Client: A histidine stands out on this target, an ABM domain-containing protein from Bacteroidota, where a glycine-rich loop runs into a strand.

The target sequence: MINVIVTYTVNPGFVPSNKANIQKFLEDFKKLDPSTFEYKVFVKEDGVTFVHYSNYSNEEVQHEVLNVPSFKEFQKLRDESGLNGSHKVEFLQSIL

The starting antibody Fv, numbered sequentially along each chain: VH: EVQLQESGPGLVKPGGSLSLSCAASGFTFKFADISWVRQTPERGLEWVAYIDDEGDTKYAPSTVKGRFTVSRDNAKNTLYLQMNSLTSEDTAVYYCAADRGYYKGYFFYWGQGTLVTVSS VL: DIQMTQSPASLSASVGDRVTITCRASENIKYRLAWYQQKPGKSPKLLVYNAQFLIEGVPSRFSGSGSGTDFSLTISSLQPEDFATYYCQHVYTPPYTFGSGTKLEIK

The predicted pose of the binder on its target:
């Protein structure tokens, strides 16, 4: 069981593109087995800070999800847009 | 825990060939991009080559000049570097280095290094 | 090939000092830059990824900044364990070249 939170802030002008890119990869994730992972995306009240929560049954599932082509394109475009030192990845343990 | 271990040191004459290996453990090797990086006191760190998780390779063209081949065996968790037509400029400590998941392209894991000496 | 020009080549400083090391890329690499620390006889350790993000466990006195062609690594209050050689590296497009290094020595 792998639990991950990714947090980042984008420049305001990139927000519409970031949302569109996220919608595309979330649509493509529907082609995968939904019983093996969960992926949710939120934006904070500031409208520019995004929080991605995900969990995966194992590393094989995680690798499959993260290598969906639209997800890889999203990552490339987000990173190129400039994140001003805001990108953070946290690996979490379940308390149950 | 995570380990990357390069093959032992090598001595070879100019024009010769040498094959290096790097044994990996403690992480899912088949999911990582893995690189060869070398170091000399005069030139510092030099990126040599990598092979990604799909088997695609890239080389530092002015450093390698078509003489080196990188490969991986995911069943054995091992990275290889075949070096041919060696010159004294190839004398260096050679490291294998790997990325980690969300740090794609960034060398989070490093081996301890192995000395390659090209000398007559 | 993208050249990475790192300066200074060496630096002497005292514990408690604020130090800044710079790195310049010959082309726009956006934010695709790493900083490494290497102590004598040891392998490099990744400190900063994507120009500005600290690796987990790296002390907060370290900070990376910059984008495009000009980058810096700052240590806000130098500690005895920070005396090492520091390297920048771009990871924008192969070959992923390193800077020549900055040796940070105790004064």
């Amino acid at each position: 069981m792998i639990n991950v939170i990714v947090t980042y802030t984008v420049n305001p002008g990139f927000v519409p593109s970031n949302k569109a890119n996220i919608q595309k990869f979330l649509e493509d994730f529907k082609k995968l087995d939904p019983s093996t992972f969960e992926y949710k995306v939120f934006v904070k009240e500031d409208g520019v800070t995004f929080v991605h929560y995900s969990n995966y049954s194992n590393e094989e599932v995680q690798h499959e999800v993260l290598n969906v082509p639209s997800f890889k394109e999203f990552q490339k475009l987000r990173d190129e847009s400039g994140l001003n030192g805001s990108h953070k990845v946290e690996f979490l343990q379940s308390i149950l | 825990e995570v380990q990357l271990q390069e093959s032992g040191p090598g001595l070879v004459k100019p024009g010769g060939s040498l094959s290096l290996s790097c044994a990996a453990s403690g992480f899912t090797f088949k999911f990582a991009d893995i690189s060869w990086v070398r170091q000399t006191p005069e030139r510092g760190l030099e990126w040599v080559a990598y092979i990604d998780d799909e088997g695609d390779t890239k080389y530092a063209p002015s450093t390698v000049k078509g003489r080196f081949t990188v490969s991986r065996d995911n069943a054995k968790n091992t990275l290889y570097l075949q070096m041919n037509s060696l010159t004294s400029e190839d004398t260096a400590v050679y490291y294998c280095a790997a990325d980690r998941g969300y740090y794609k392209g960034y060398f989070f894991y490093w081996g301890q290094g192995t000395l390659v000496t090209v000398s007559s | 090939d993208i050249q990475m020009t790192q300066s200074p080549a060496s630096l002497s400083a005292s514990v408690g000092d604020r130090v800044t090391i710079t790195c310049r890329a010959s082309e726009n690499i956006k934010y695709r830059l790493a900083w490494y620390q290497q102590k004598p006889g040891k392998s490099p350790k990744l400190l900063v990824y994507n120009a500005q993000f600290l690796i987990e466990g790296v002390p907060s006195r370290f900070s990376g900044s910059g984008s495009g062609t000009d980058f810096s690594l700052t240590i806000s209050s130098l500690q005895p364990e920070d005396f090492a050689t520091y390297y920048c590296q771009h990871v924008y497009t192969p070959p992923y070249t390193f800077g020549s290094g900055t040796k940070l020595e105790i004064k």

Consultant: That is target His87, and the starting antibody has no reliable pose against this protein. All the structures and binding outcomes here are computed, with no experiment behind them.

Client: What does heavy-chain T28K do?

Consultant: Computed binding goes down. Neither threonine nor lysine at this CDR-H1 position gives a dependable pose, so contacts cannot say why.

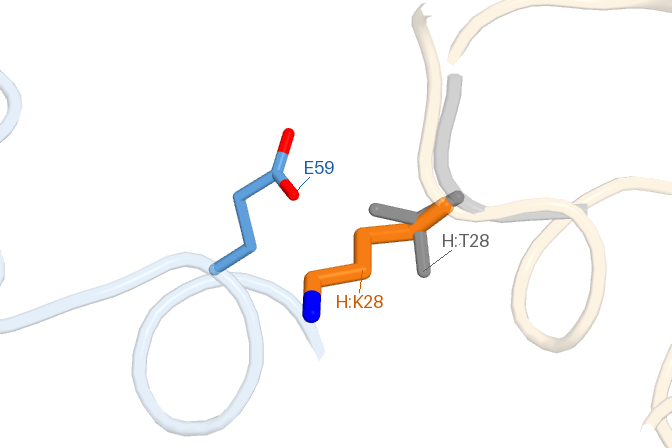
Heavy-chain T28K near target Glu59, with the old side chain gray, the new one orange and the target blue. In every panel, a dashed line is a polar contact in that particular model; the description keeps to bonds found in a majority of the models.

Client: And heavy-chain T28K/K30R with light-chain Y31F?

Consultant: That mutant is expected to be a weaker binder. These CDR-H1 and CDR-L1 substitutions leave the pose unresolved, and the starting sequence stays.

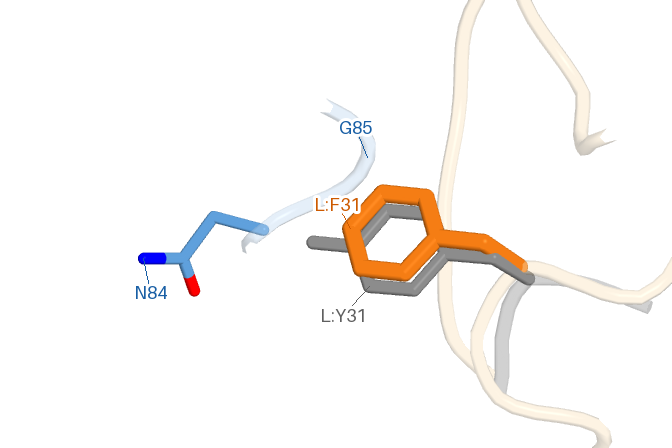
Light-chain Y31F, superimposed, with target Asn84 and Gly85.

Client: How about heavy-chain G101P?

Consultant: It is a predicted gain and becomes the parent sequence. A credible pose appears, although the proline only grazes target Gln62 and Phe91. Replacing flexible glycine may stiffen CDR-H3 in a shape that presents its neighbors to the target.

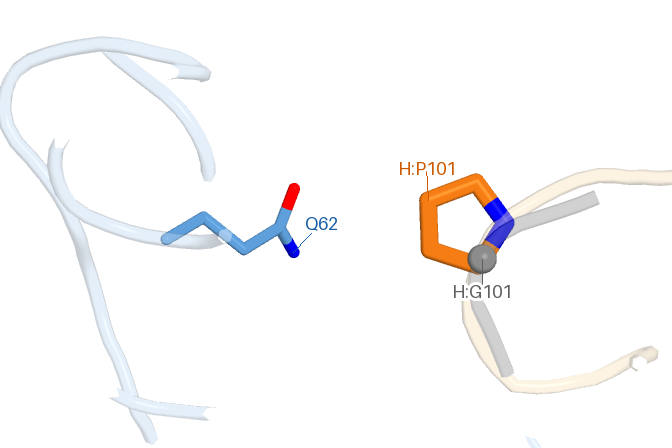
Heavy-chain G101P beside target Gln62.

Client: What comes of heavy-chain T28W/F31I/Y102F?

Consultant: Predicted affinity falls sharply, and the pose is no longer reliable. In the parent sequence, Thr28 hydrogen-bonds to target Glu59, and Phe31 rests on the target helix at Glu59, Glu60 and His63. Tyr102 of CDR-H3 sits against the target's hydrophobic Val4, Val6, Leu66, Val89 and Phe91. With all three changed, none can be singled out.

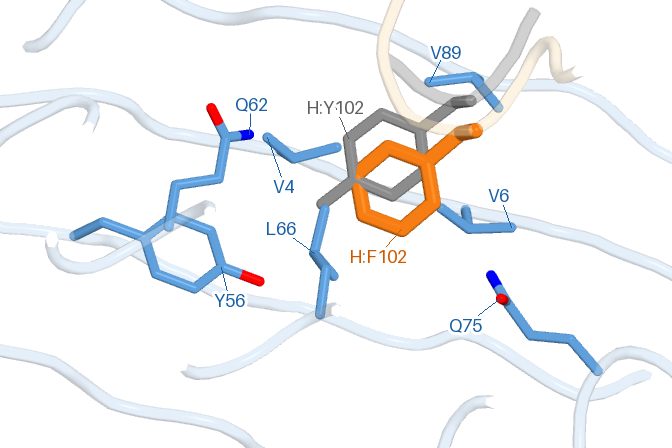
Heavy-chain Y102F among target Val4, Val6, Tyr56, Gln62, Leu66, Gln75 and Val89.

Client: What about light-chain Y49D?

Consultant: Computed binding is essentially unchanged, so the parent sequence stays. This framework tyrosine only brushes target His87, Lys88 and Val89, and aspartate makes no lasting contact. Heavy-chain Asp53 gains a hydrogen bond to target His63, without a net benefit.

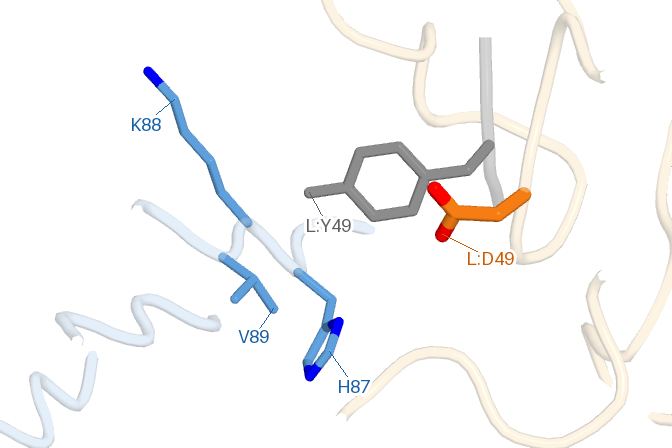
Light-chain Y49D near target His87, Lys88 and Val89.

Client: And light-chain F53N?

Consultant: Predicted affinity rises sharply, and this mutant is the new parent sequence. Like phenylalanine, asparagine at this CDR-L2 position lies against target Gly85 and His87, but it adds a hydrogen bond to the His87 backbone. A small amide probably suits the loop's exposed main chain. Heavy-chain hydrogen bonds also form, from Asp53 to target His63 and from Tyr102 to target Tyr56 and Gln62.

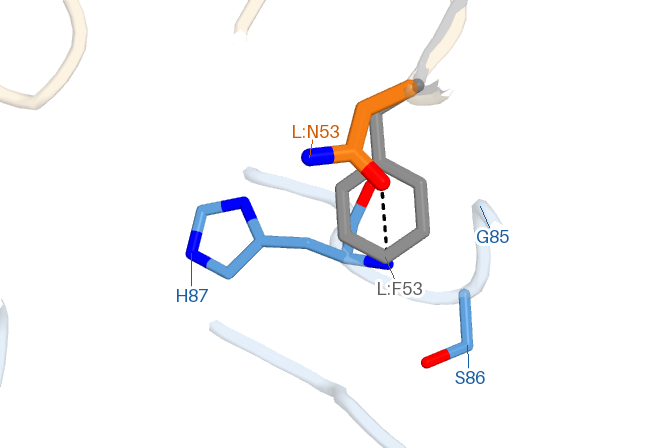
Light-chain F53N, superimposed, with target Gly85, Ser86 and His87.

Client: How does heavy-chain Y103F fare with light-chain N53F/Y96R?

Consultant: It is a large predicted loss. Heavy-chain residue 103 still covers target Val89 and Phe91, and light-chain residue 96 has no stable contact either way. Light-chain Phe53 shifts toward target Ser86 and Lys88 and lacks the backbone hydrogen bond, which makes it a suspect. Light-chain Lys30 also loses its salt bridge to target Glu80.

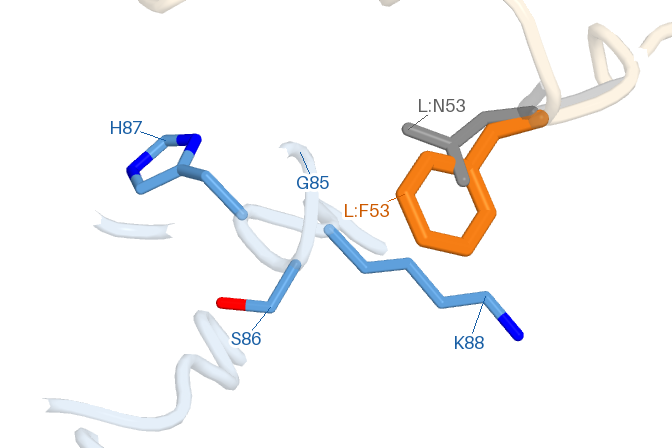
Light-chain N53F, superimposed, with target Gly85, Ser86, His87 and Lys88.

Client: And heavy-chain D33E with light-chain Y31F/N53F?

Consultant: The combination is computed to be strongly unfavorable. Heavy-chain residue 33 has no regular target partner before or after. On the light chain, residue 31 leaves target Glu80 and Gly82, while Phe53 touches target Leu83 but again lacks the bond to His87. Their shares cannot be separated.

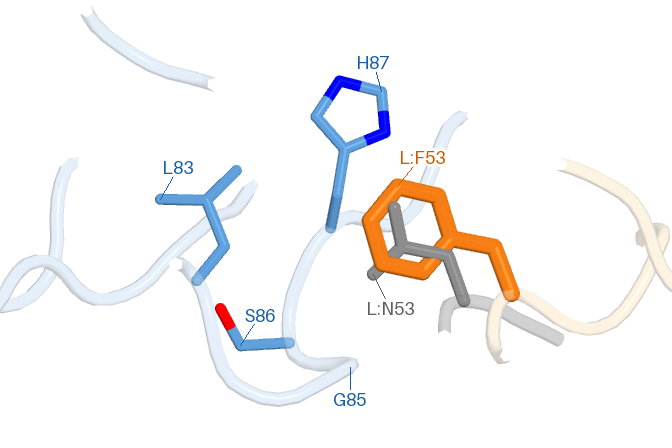
Light-chain N53F with target Leu83, Gly85, Ser86 and His87.

Client: What does heavy-chain F31L do alone?

Consultant: Predicted affinity holds about level, and the parent sequence stays. Leucine covers the same target Glu59, Glu60 and His63, so an aromatic ring seems unnecessary on this helix face.

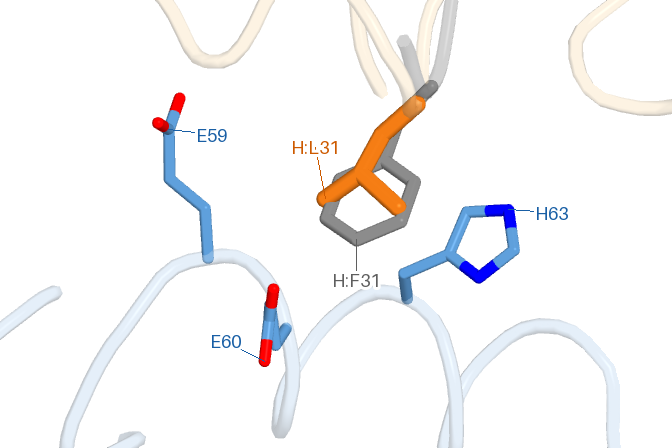
Heavy-chain F31L against target Glu59, Glu60 and His63.

Client: What about heavy-chain F31L/K104D with light-chain Y31F?

Consultant: This mutant is expected to be a stronger binder, and all three substitutions enter the parent sequence. In CDR-H3, Lys104 has no consistent partner, whereas Asp104 forms a salt bridge with target Lys72. Heavy-chain Leu31 keeps its helix contacts, and light-chain Phe31 retains those with target Glu80 and Gly82. Heavy-chain Tyr102 gives up its bond to target Gln62. The charge reversal is the likeliest cause of the gain, but no mutant isolates it.

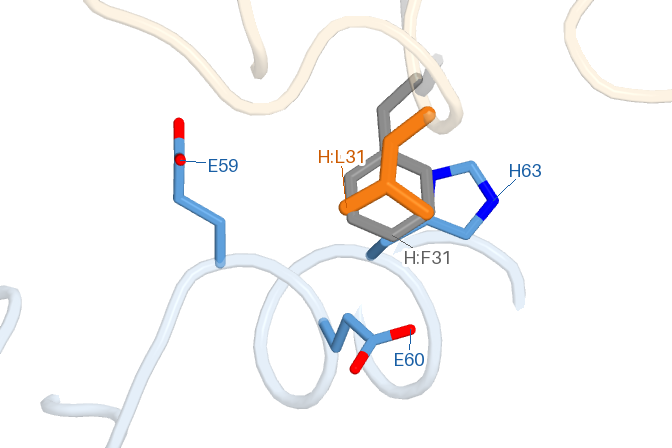
Heavy-chain F31L with target Glu59, Glu60 and His63.

Client: And heavy-chain T28R/R100Y with light-chain Y49L?

Consultant: Computed binding goes down steeply, with no trustworthy pose left. In the parent sequence, heavy-chain Thr28 bonds to target Glu59, heavy-chain Arg100 leans on target Phe91, and light-chain Tyr49 now hydrogen-bonds to both the backbone and side chain of target His87. Leucine's side chain cannot make those bonds, but any of the three substitutions could be responsible.

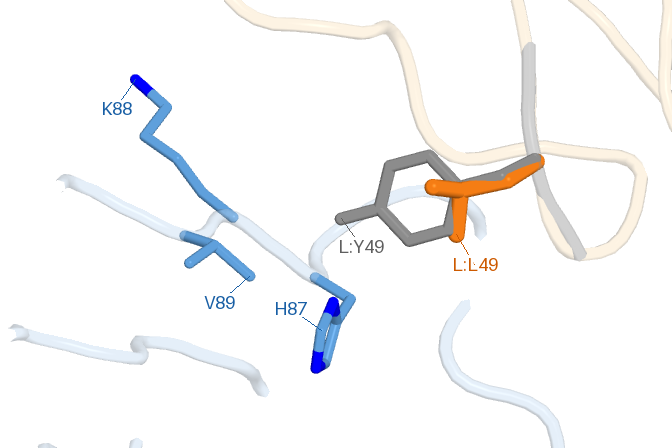
Light-chain Y49L, superimposed, with target His87, Lys88 and Val89.

Client: How about heavy-chain F27I?

Consultant: It is computed to be neutral and is not kept. At this CDR-H1 position, both side chains merely skim target Glu59.

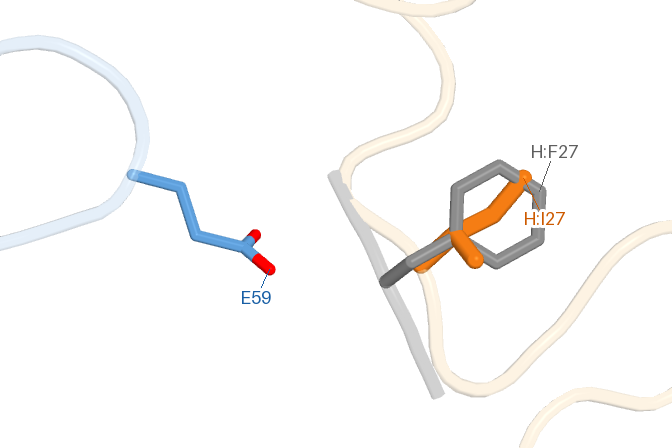
Heavy-chain F27I near target Glu59.

Client: What does light-chain N53F do by itself?

Consultant: It gives a large predicted loss. Asn53 now hydrogen-bonds to the backbone of target Ser86 and His87. Phenylalanine makes neither bond, and light-chain Tyr49 loses its own bond to the His87 backbone. Extra contact with target Asp79 and Leu83 evidently does not compensate.

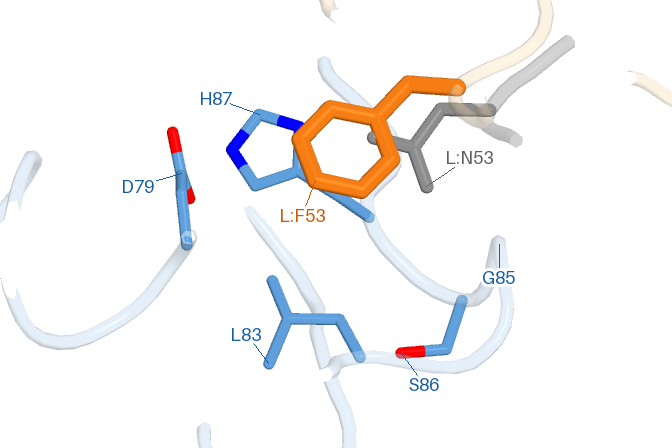
Light-chain N53F among target Asp79, Leu83, Gly85, Ser86 and His87.

Client: And heavy-chain T28N/Y102W with light-chain N53L?

Consultant: That mutant is expected to be a much weaker binder. Heavy-chain Asn28 keeps just a side-chain bond to target Glu59. Heavy-chain Trp102 reaches target Phe71 and bonds to Gln62 instead of Tyr56, while its neighbors Arg100 and Tyr103 lose target Phe91, perhaps displaced by the larger ring. Light-chain Leu53 touches the target loop without hydrogen bonding. Each could contribute.

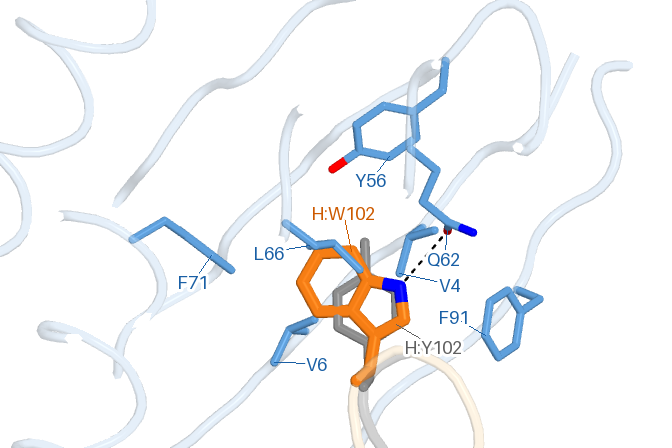
Heavy-chain Y102W among target Val4, Val6, Tyr56, Gln62, Leu66, Phe71 and Phe91.

Client: What about light-chain N53W?

Consultant: Predicted affinity falls a long way. Tryptophan does hydrogen-bond to the backbone of target Gly85 and His87, so such bonds alone are not enough. Its bulk may shift the antibody, since heavy-chain Asp104 loses its salt bridge to target Lys72 and light-chain Lys30 no longer rests on target Glu80.

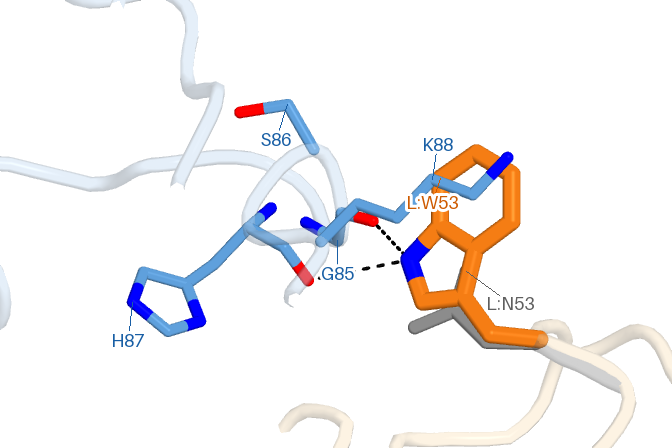
Light-chain N53W, superimposed, with target Gly85, Ser86, His87 and Lys88.

Client: And heavy-chain F27L?

Consultant: Computed binding hardly moves, and the parent sequence stays. Leucine, like phenylalanine, makes only glancing contact with target Glu59.

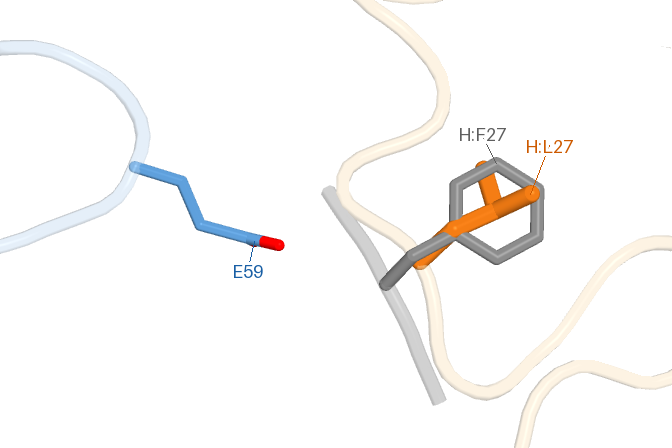
Heavy-chain F27L near target Glu59.

Client: Which design comes out best?

Consultant: The one with heavy-chain F31L/G101P/K104D and light-chain Y31F/F53N. It has a well-defined modelled interface and is expected to be a much stronger binder than the start.

Its sequence: VH: EVQLQESGPGLVKPGGSLSLSCAASGFTFKLADISWVRQTPERGLEWVAYIDDEGDTKYAPSTVKGRFTVSRDNAKNTLYLQMNSLTSEDTAVYYCAADRPYYDGYFFYWGQGTLVTVSS VL: DIQMTQSPASLSASVGDRVTITCRASENIKFRLAWYQQKPGKSPKLLVYNAQNLIEGVPSRFSGSGSGTDFSLTISSLQPEDFATYYCQHVYTPPYTFGSGTKLEIK

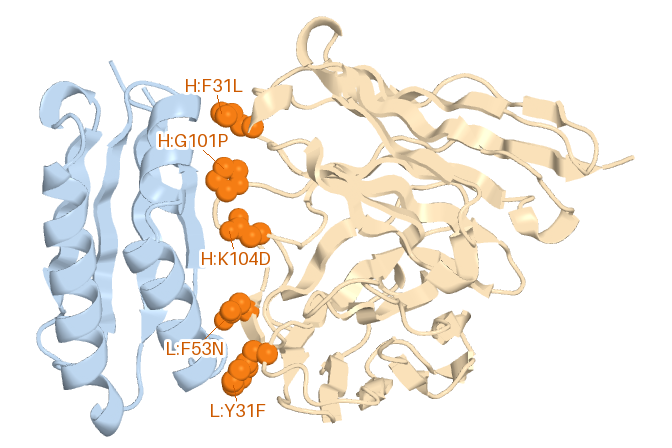
The final complex, target pale blue and binder pale orange, with side chains that differ from the start as orange spheres.

Client: So what does this target want from a binder?

Consultant: The predictions favor proline at heavy-chain 101, followed by aromatic side chains on the target's hydrophobic patch. Tyr102 fills that patch while bonding to target Tyr56, and Tyr103 covers Val89 and Phe91. At the target's His87 loop, they favor a small hydrogen-bonding side chain, asparagine, at light-chain 53, with Tyr49 bonding alongside.

Around the rim, the best model pairs opposite charges: heavy-chain Asp104 with target Lys72, heavy-chain Lys30 with target Glu60, and light-chain Lys30 with target Glu80. Heavy-chain Thr28 and Asp53 hydrogen-bond to target Glu59 and His63. Heavy-chain 31 accepts leucine or phenylalanine, and heavy-chain 27 tolerates either, or isoleucine.

Above all, the predictions argue against bulky aromatics at light-chain 53. Replacing heavy-chain Thr28 or Tyr102 also looks risky, though that evidence comes mostly from combined substitutions.